Minibinder variants against the phenylalanine--tRNA ligase alpha subunit

The target is phenylalanine--tRNA ligase subunit alpha from Hymenobacter.

Target sequence: MAEEAKERTLLQRVLDTLPRNHTVLKDAQQALAAKGTEVTRGALYEVIKGRSKKPELMEAILDAAEATKARTAALEARAQKLADQ

Starting binder sequence: MSKKAVKKRRKKVSKALKQGPNEQEEIEIMNYLGNIVDEQKEELLETEEGAALLSELTSILKKAESPEEAANKFFDALESYLNQ

The two are predicted to dock like this:
């Protein structure tokens, strides 16, 4: 059996596509806290690394990442429109 | 893993932490620590003392509130194990 390399998980690959200064972990923690779920940063790291399988945490991270991408795209579109005027 | 290698790795992480890491850099630091656990797992499991260290390191990474807390506790535990 081939030795498993330290491959990046799907979550980590998603985070790699975000702006350098994203705050996805903070955003996910805040969203979870709003629903009454308190998590440590360590718990989020473990899900991202694939050491833990917690669908609620994964969903919160993905939701925050999607929101970040949407905000970035909207700002870029707005800037492009202004620059073209 | 030797005391020298541990001190070298601790210094590398400490340097990264002094830079004031953003979230992406925090994740990379935490991945680095987790990779050390993965690299040492089979050897550590050969003894009761090593298995206890493995459990402790895993708990440290899961419970940490920041990469600074994780690194400090992680390397303190690892160095303490190597000094016994």
């Amino acid at each position: 059996m081939a030795e498993e390399a330290k491959e990046r998980t799907l979550l980590q690959r998603v985070l790699d596509t975000l702006p350098r200064n994203h705050t996805v972990l903070k955003d996910a923690q805040q969203a979870l806290a709003a629903k009454g779920t308190e998590v440590t940063r360590g718990a989020l790291y473990e899900v991202i690394k694939g050491r833990s399988k917690k669908p609620e945490l994964m969903e919160a991270i993905l939701d925050a990442a999607e929101a970040t991408k949407a905000r970035t795209a909207a700002l870029e579109a707005r800037a492009q429109k202004l620059a073209d005027q | 893993m030797s005391k020298k290698a541990v001190k070298k790795r601790r210094k590398k992480v400490s340097k990264a932490l002094k830079q004031g890491p953003n979230e992406q850099e925090e994740i990379e630091i935490m991945n680095y620590l987790g990779n050390i656990v993965d690299e040492q797992k089979e050897e550590l499991l050969e003894t009761e003392e090593g298995a206890a260290l493995l459990s402790e390191l895993t708990s440290i990474l899961k419970k940490a509130e920041s990469p600074e807390e994780a690194a400090n506790k992680f390397f303190d535990a690892l160095e303490s194990y190597l000094n016994q």

All structures and outcomes here are computational predictions, not measurements.

1. E23Y/M30S/V37I, all in binder helix 2, underperforms the starting design by a wide margin in silico. Binder E23 hydrogen-bonds to the backbone of target V24, L25 and K26 and forms a salt bridge with target R41, a combination tyrosine is unlikely to reproduce. Binder M30 rests against target Y45, while binder V37 only grazes target R51. The variant cannot be docked reliably, so the loss of E23 is only a suspect. The start remains the working design.

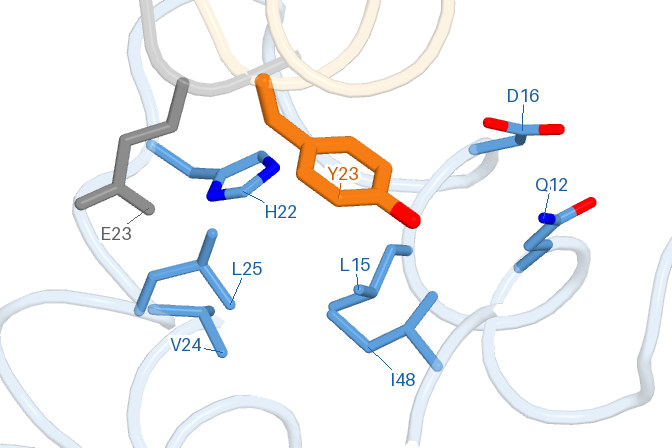
E23Y with target H22, V24, L25 and their neighbours, showing the old side chain in gray, the new one in orange and target residues in blue. Each close-up shows one of several predicted models, with close polar atoms joined by dashes; a bond that most other predictions lack is treated as absent in the text.

2. E26K/E65R also underperforms heavily. In the working design, E26 on helix 2 pairs with target R41 and hydrogen-bonds to target Y45, and the binder's loop residue E65 lies against target T40. No dependable binding geometry emerges, but turning two acids into bases near a target arginine plausibly replaces attraction with repulsion.

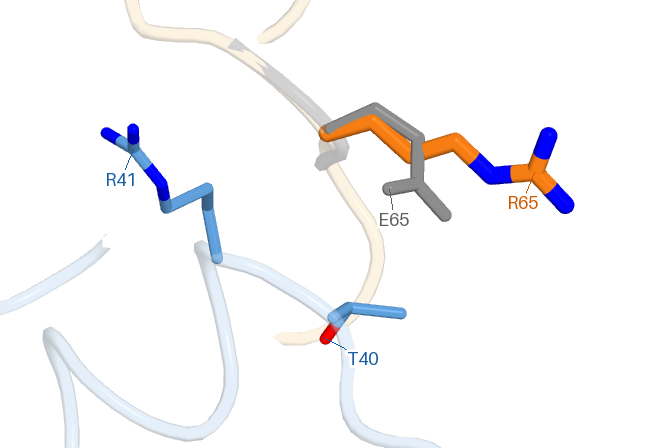
E65R near target T40 and R41, with the variant laid onto the earlier design's pose.

3. D38S/P67Y underperforms in silico. Serine removes the helix 2 charge that pairs with target R51, and tyrosine puts a large ring in helix 4 where proline just brushes target Y45. Either could hurt, and the variant's placement is too uncertain to say which.

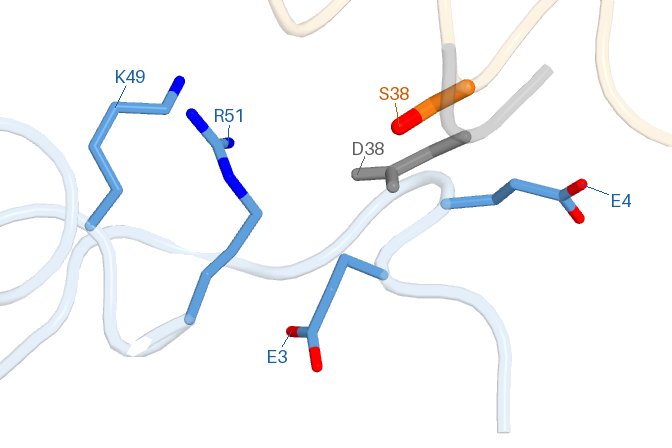
D38S with target E3, E4, K49 and R51.

4. With Q24E/D38E/P67F, the binder underperforms by a long way. Its Q24, on helix 2, touches target L15 and hydrogen-bonds to target D16 and H22, so a glutamate there would probably set one acid against another. D38E lengthens the partner of target R51, and P67F adds bulk near target Y45. Without a trustworthy model of this complex, the charge clash remains a guess.

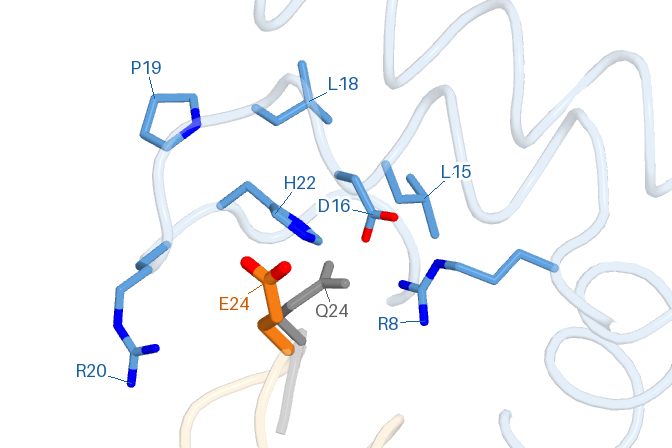
Q24E among target residues including L15, D16, R20 and H22.

5. N22L/N31E/E65A comes out about level with the working design. The binder's loop residue 22 trades a hydrogen bond to the target R20 backbone for packing against target R20 and N21. On helix 2, binder E31 gains a salt bridge with target K49, while binder A65 gives up the contact with target T40. Gains and losses may cancel, or each may matter little. None of the mutations is kept.

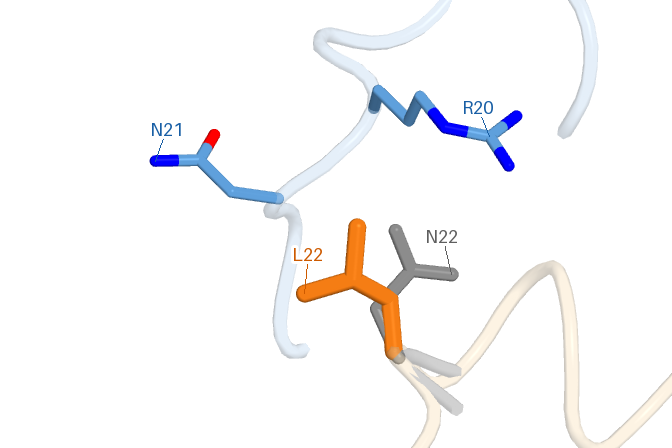
N22L beside target R20 and N21.

6. K62E/E65K strongly outperforms the working design in silico. Binder position 62, in helix 3, keeps its backbone hydrogen bonds to target T40 and A43. Where the lysine lay against target E46, the glutamate touches target A43 and forms a salt bridge with target K54. Binder K65 leaves target T40 and only skims target R41. The new charge pair is the likelier source of the gain, though the mutations are not tested separately. Both enter the working design.

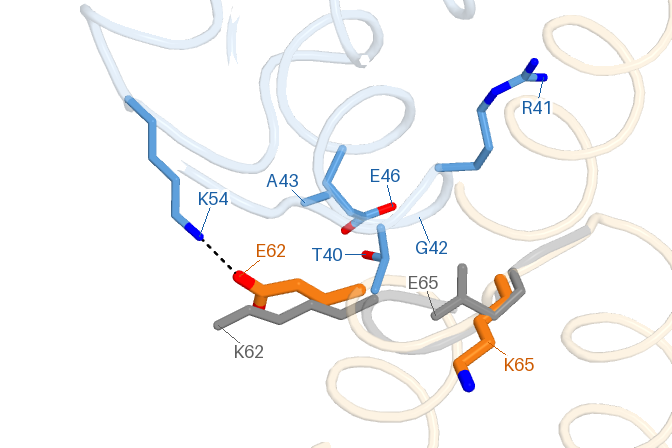
K62E and E65K with target T40, R41, G42, A43, E46 and K54.

7. G34A/K65E/A71S underperforms the updated working design. The added methyl of binder A34, on helix 2, meets target K49, and binder E65 returns to target T40. Binder position 71, in helix 4, makes no lasting contact either way. Elsewhere, binder E23 and Q24 gain contacts, while binder E62 stops packing against target A43. These shifts do not clearly explain the result, although serine's lower helix propensity could contribute.

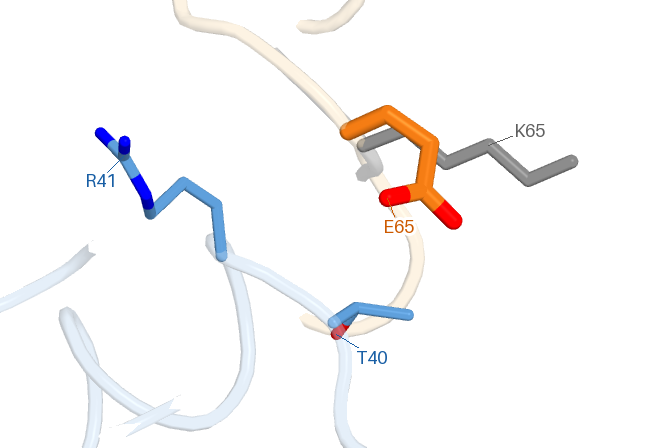
K65E next to target T40 and R41.

8. E23Q/D38K underperforms sharply in silico. Binder Q23 preserves the hydrogen bonds to the backbone of target V24, L25 and K26, but being neutral it loses the salt bridge with target R41. Binder K38 loses the pairing with target R51. Nearby, binder E28 switches from target R8 to R20, which binder E25 releases. Removing two acids that face arginines probably suits this basic surface poorly, even with those backbone bonds intact.

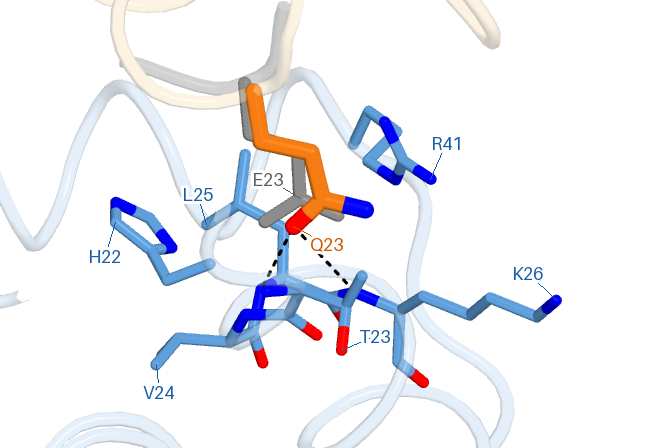
E23Q with target H22 through K26 and R41.

9. The Q24R/V37A variant underperforms. Binder Q24 hydrogen-bonds to target D16 and H22, whereas the arginine bonds to the D16 backbone and lies against target R20, bringing two positive charges together. Binder A37 has little of valine's contact with target R51. A new backbone hydrogen bond from binder G34 to that arginine apparently fails to compensate.

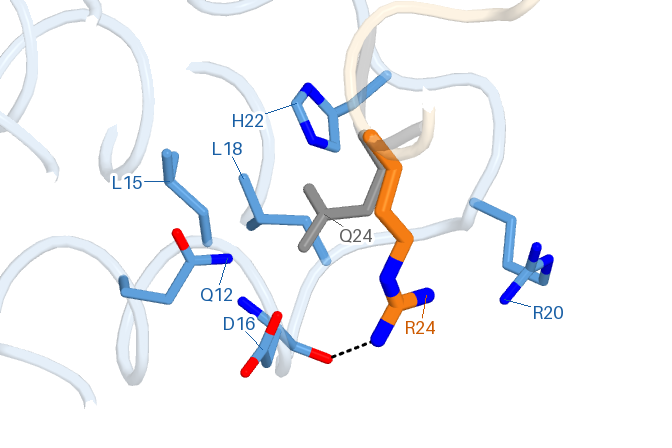
Q24R among target residues including D16, R20 and H22.

10. For E26R/E28P/L61F, the result is severe underperformance in silico. The binder loses the acids that pair with target R41 and R8, and proline is likely to distort helix 2 because it lacks a backbone NH. In helix 3, phenylalanine replaces a leucine that has only glancing contact with target G42 and E46. No reliable complex is predicted, but the result fits variant 2 in suggesting that a base is unwelcome at binder position 26.

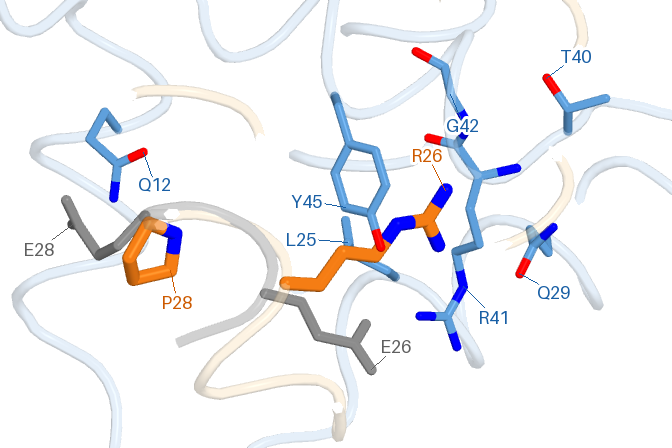
E28P and E26R laid onto the earlier design's pose, with target residues including Q12, L25, R41 and Y45.

11. M30F/K63T underperforms the working design. Binder F30 keeps methionine's contact with target Y45 and also reaches target G42, while binder position 63, in helix 3, stays at the fringe of target T40. Binder E62 no longer packs against target A43. A rigid ring may fit this spot less well than flexible methionine, although the threonine, a weaker helix former, could also be responsible.

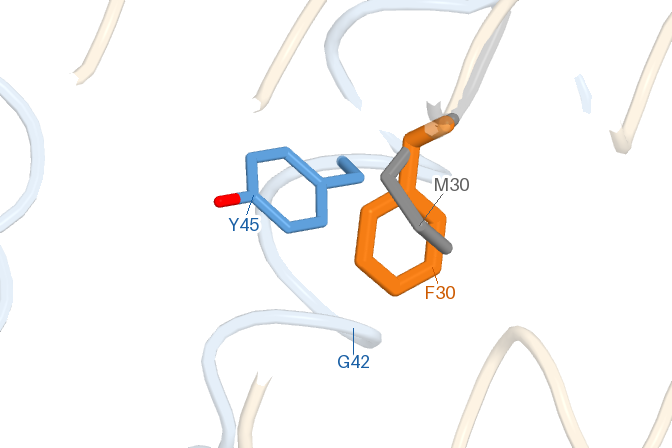
M30F with target G42 and Y45.

12. N22W/E23F/T58Q underperforms by a large margin. Binder F23 contacts target L15, H22, L25, Y45 and I48, but gives up glutamate's hydrogen bonds to the target backbone and its salt bridge. Binder W22 lies along target R20 and N21, and binder Q58, in helix 3, loses threonine's hydrogen bond to target R51. Binder Q24, I27 and E28 also shed contacts. Hydrophobic packing at position 23 seems a poor substitute for the polar network.

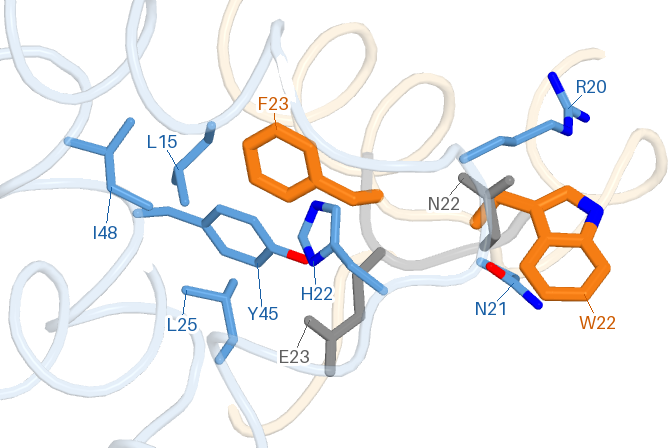
E23F and N22W with target L15, R20, N21, H22, L25, Y45 and I48.

13. N22H/N31F greatly underperforms in silico. Binder H22 swaps the hydrogen bond to the target R20 backbone for packing, much as leucine did without net harm in variant 5. That points tentatively to binder F31, which loses asparagine's hydrogen bond to target Q12 and sets a ring against target Q12, I48 and K49. This partly polar site may accommodate asparagine or glutamate more easily than a bulky aromatic.

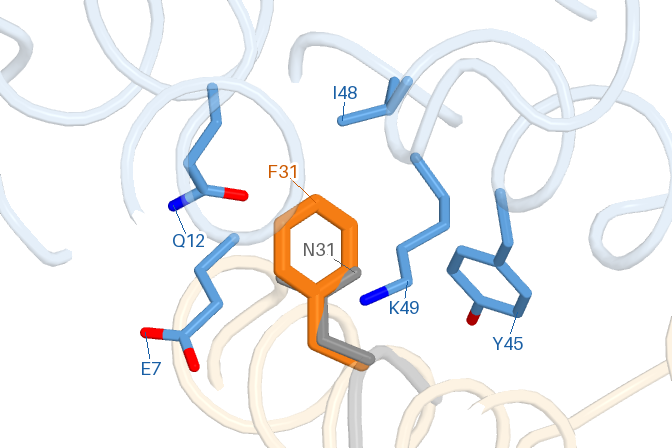
N31F with target E7, Q12, Y45, I48 and K49.

14. L33I/K65E outperforms the working design. Binder position 33, in helix 2, has no persistent target contact before or after, and the restored binder E65 only grazes target T40 and R41. Binder E23 even loses its salt bridge to target R41 in this model, so the contacts do not account for the gain. Altered packing within the binder or a better overall charge match are possibilities. Both mutations are carried forward.

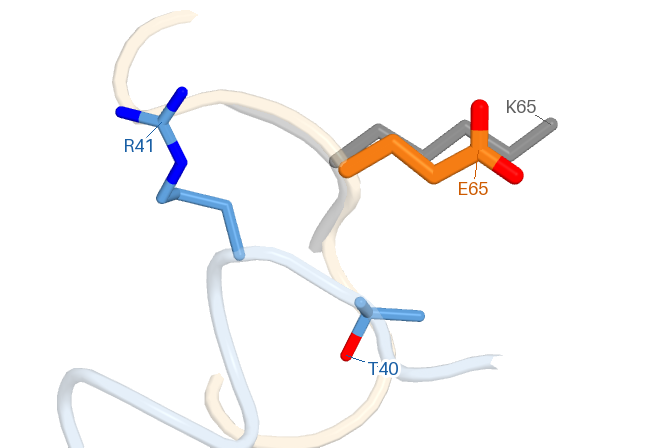
K65E shown with target T40 and R41.

15. G34A/T58D/E68K outperforms that design in silico. Binder A34 exchanges glycine's backbone hydrogen bond to target R51 for packing against target K49, and alanine generally steadies a helix. Binder T58 has no stable contact in the working design, but D58 forms a salt bridge with target R51. Binder position 68, in helix 4, stays out of the interface, and binder E23 regains target R41. Since G34A also appears in variant 7, which underperforms, the aspartate is an appealing but unproven explanation. All three mutations are kept.

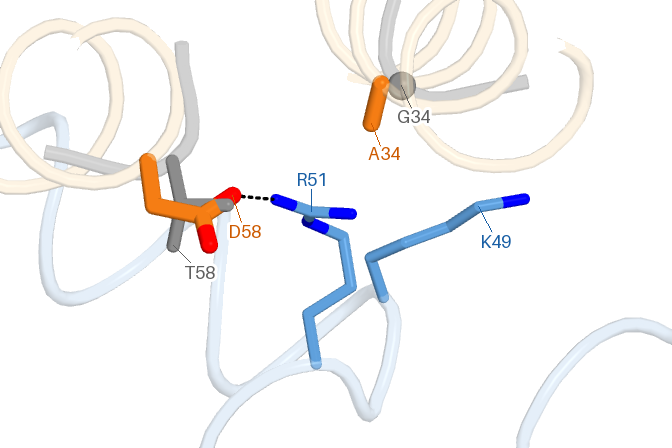
G34A and T58D with target K49 and R51.

16. N22Y/E23I/M30H underperforms drastically. Binder I23 touches target H22, L25 and Y45, but its side chain can neither hydrogen-bond to the target backbone nor pair with target R41. Binder Y22 replaces a hydrogen bond with packing against target R20 and N21, and binder H30 stays on target Y45 while bonding to target E46. Binder Q24 also loses its bond to target D16, and binder I27 parts from target L25. As in variants 1, 8 and 12, replacing E23 is a likely cause.

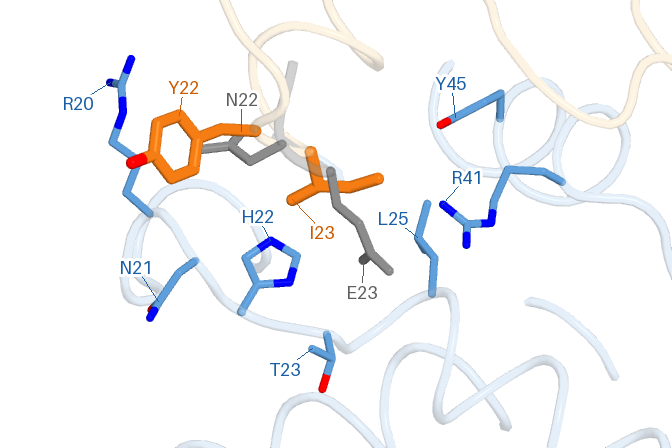
E23I and N22Y with target R20 through T23, L25, R41 and Y45.

17. D58I/A64Y roughly ties with the working design in silico. Binder I58 forfeits the salt bridge with target R51. In the binder loop, Y64 retains alanine's backbone hydrogen bond to target G42, adds another to target R41, and packs against both and target Y45. Binder E26, I27 and A34 lose contacts, while binder Q24, M30 and N31 gain some. The effects may offset one another, and the variant is not adopted.

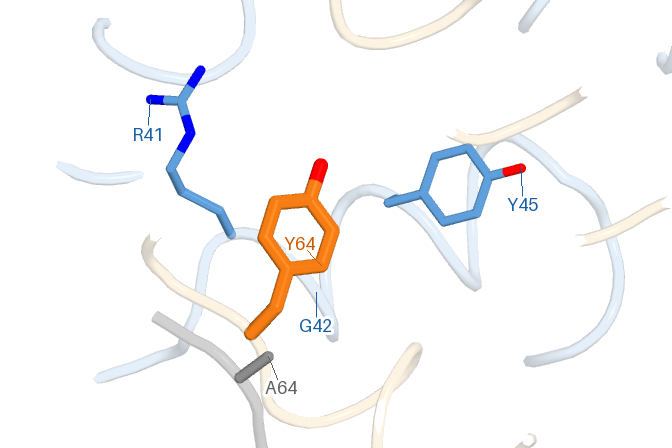
A64Y with target R41, G42 and Y45.

The best design overall is variant 15, which far outperforms the start in silico and has a confidently predicted interface. It carries L33I/G34A/T58D/K62E/E68K, with position 65 back at its original glutamate.

Final binder sequence: MSKKAVKKRRKKVSKALKQGPNEQEEIEIMNYIANIVDEQKEELLETEEGAALLSELDSILEKAESPKEAANKFFDALESYLNQ

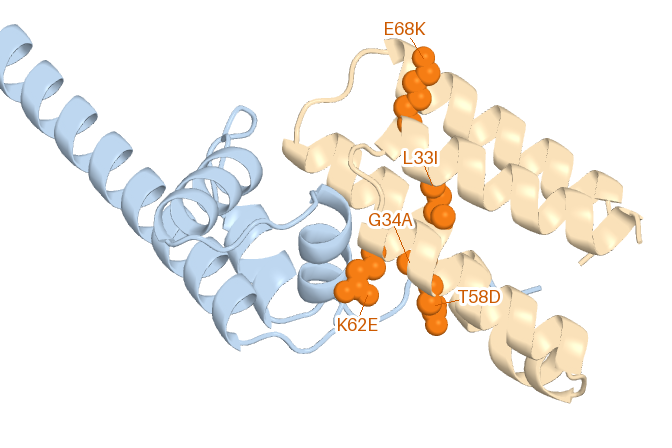
The whole final complex, with the target in pale blue, the binder in pale orange and side chains that differ from the start as orange spheres.

The predictions favor a binder that presents an acidic face to this target's arginines and lysines. On helix 2, binder E25, E26, E28 and D38 pair with target R20, R41, R8 and R51, respectively. On helix 3, binder D58 and E62 add bridges to target R51 and K54, each having arrived with other mutations. Binder E23 looks especially valuable, since its carboxylate can engage both the backbone of target V24 to K26 and target R41. Every variant replacing it underperforms heavily, though none changes it alone.

Between the charges, the models favor moderately sized nonpolar side chains: binder I27 against target L25, Y45 and I48, binder M30 and P67 against target Y45, and binder A34 and V37 against target K49 and R51. Neutral amides suit binder Q24, facing target D16 and H22, and binder N22, N31 and N35, which bond to target R20, Q12 and K49. Binder positions 62 and 64 also hold target T40, G42 and A43 through backbone hydrogen bonds, which survive the side-chain changes tried there.

As far as combined mutations allow a judgment, the predictions argue against bases at binder positions 24, 26 and 38, an acid at 24, proline within helix 2, and aromatic rings at 23, 30, 31 or 67. A larger side chain that touches more of the target is no guarantee of stronger predicted binding, particularly when it displaces a well-placed hydrogen bond or charge pair.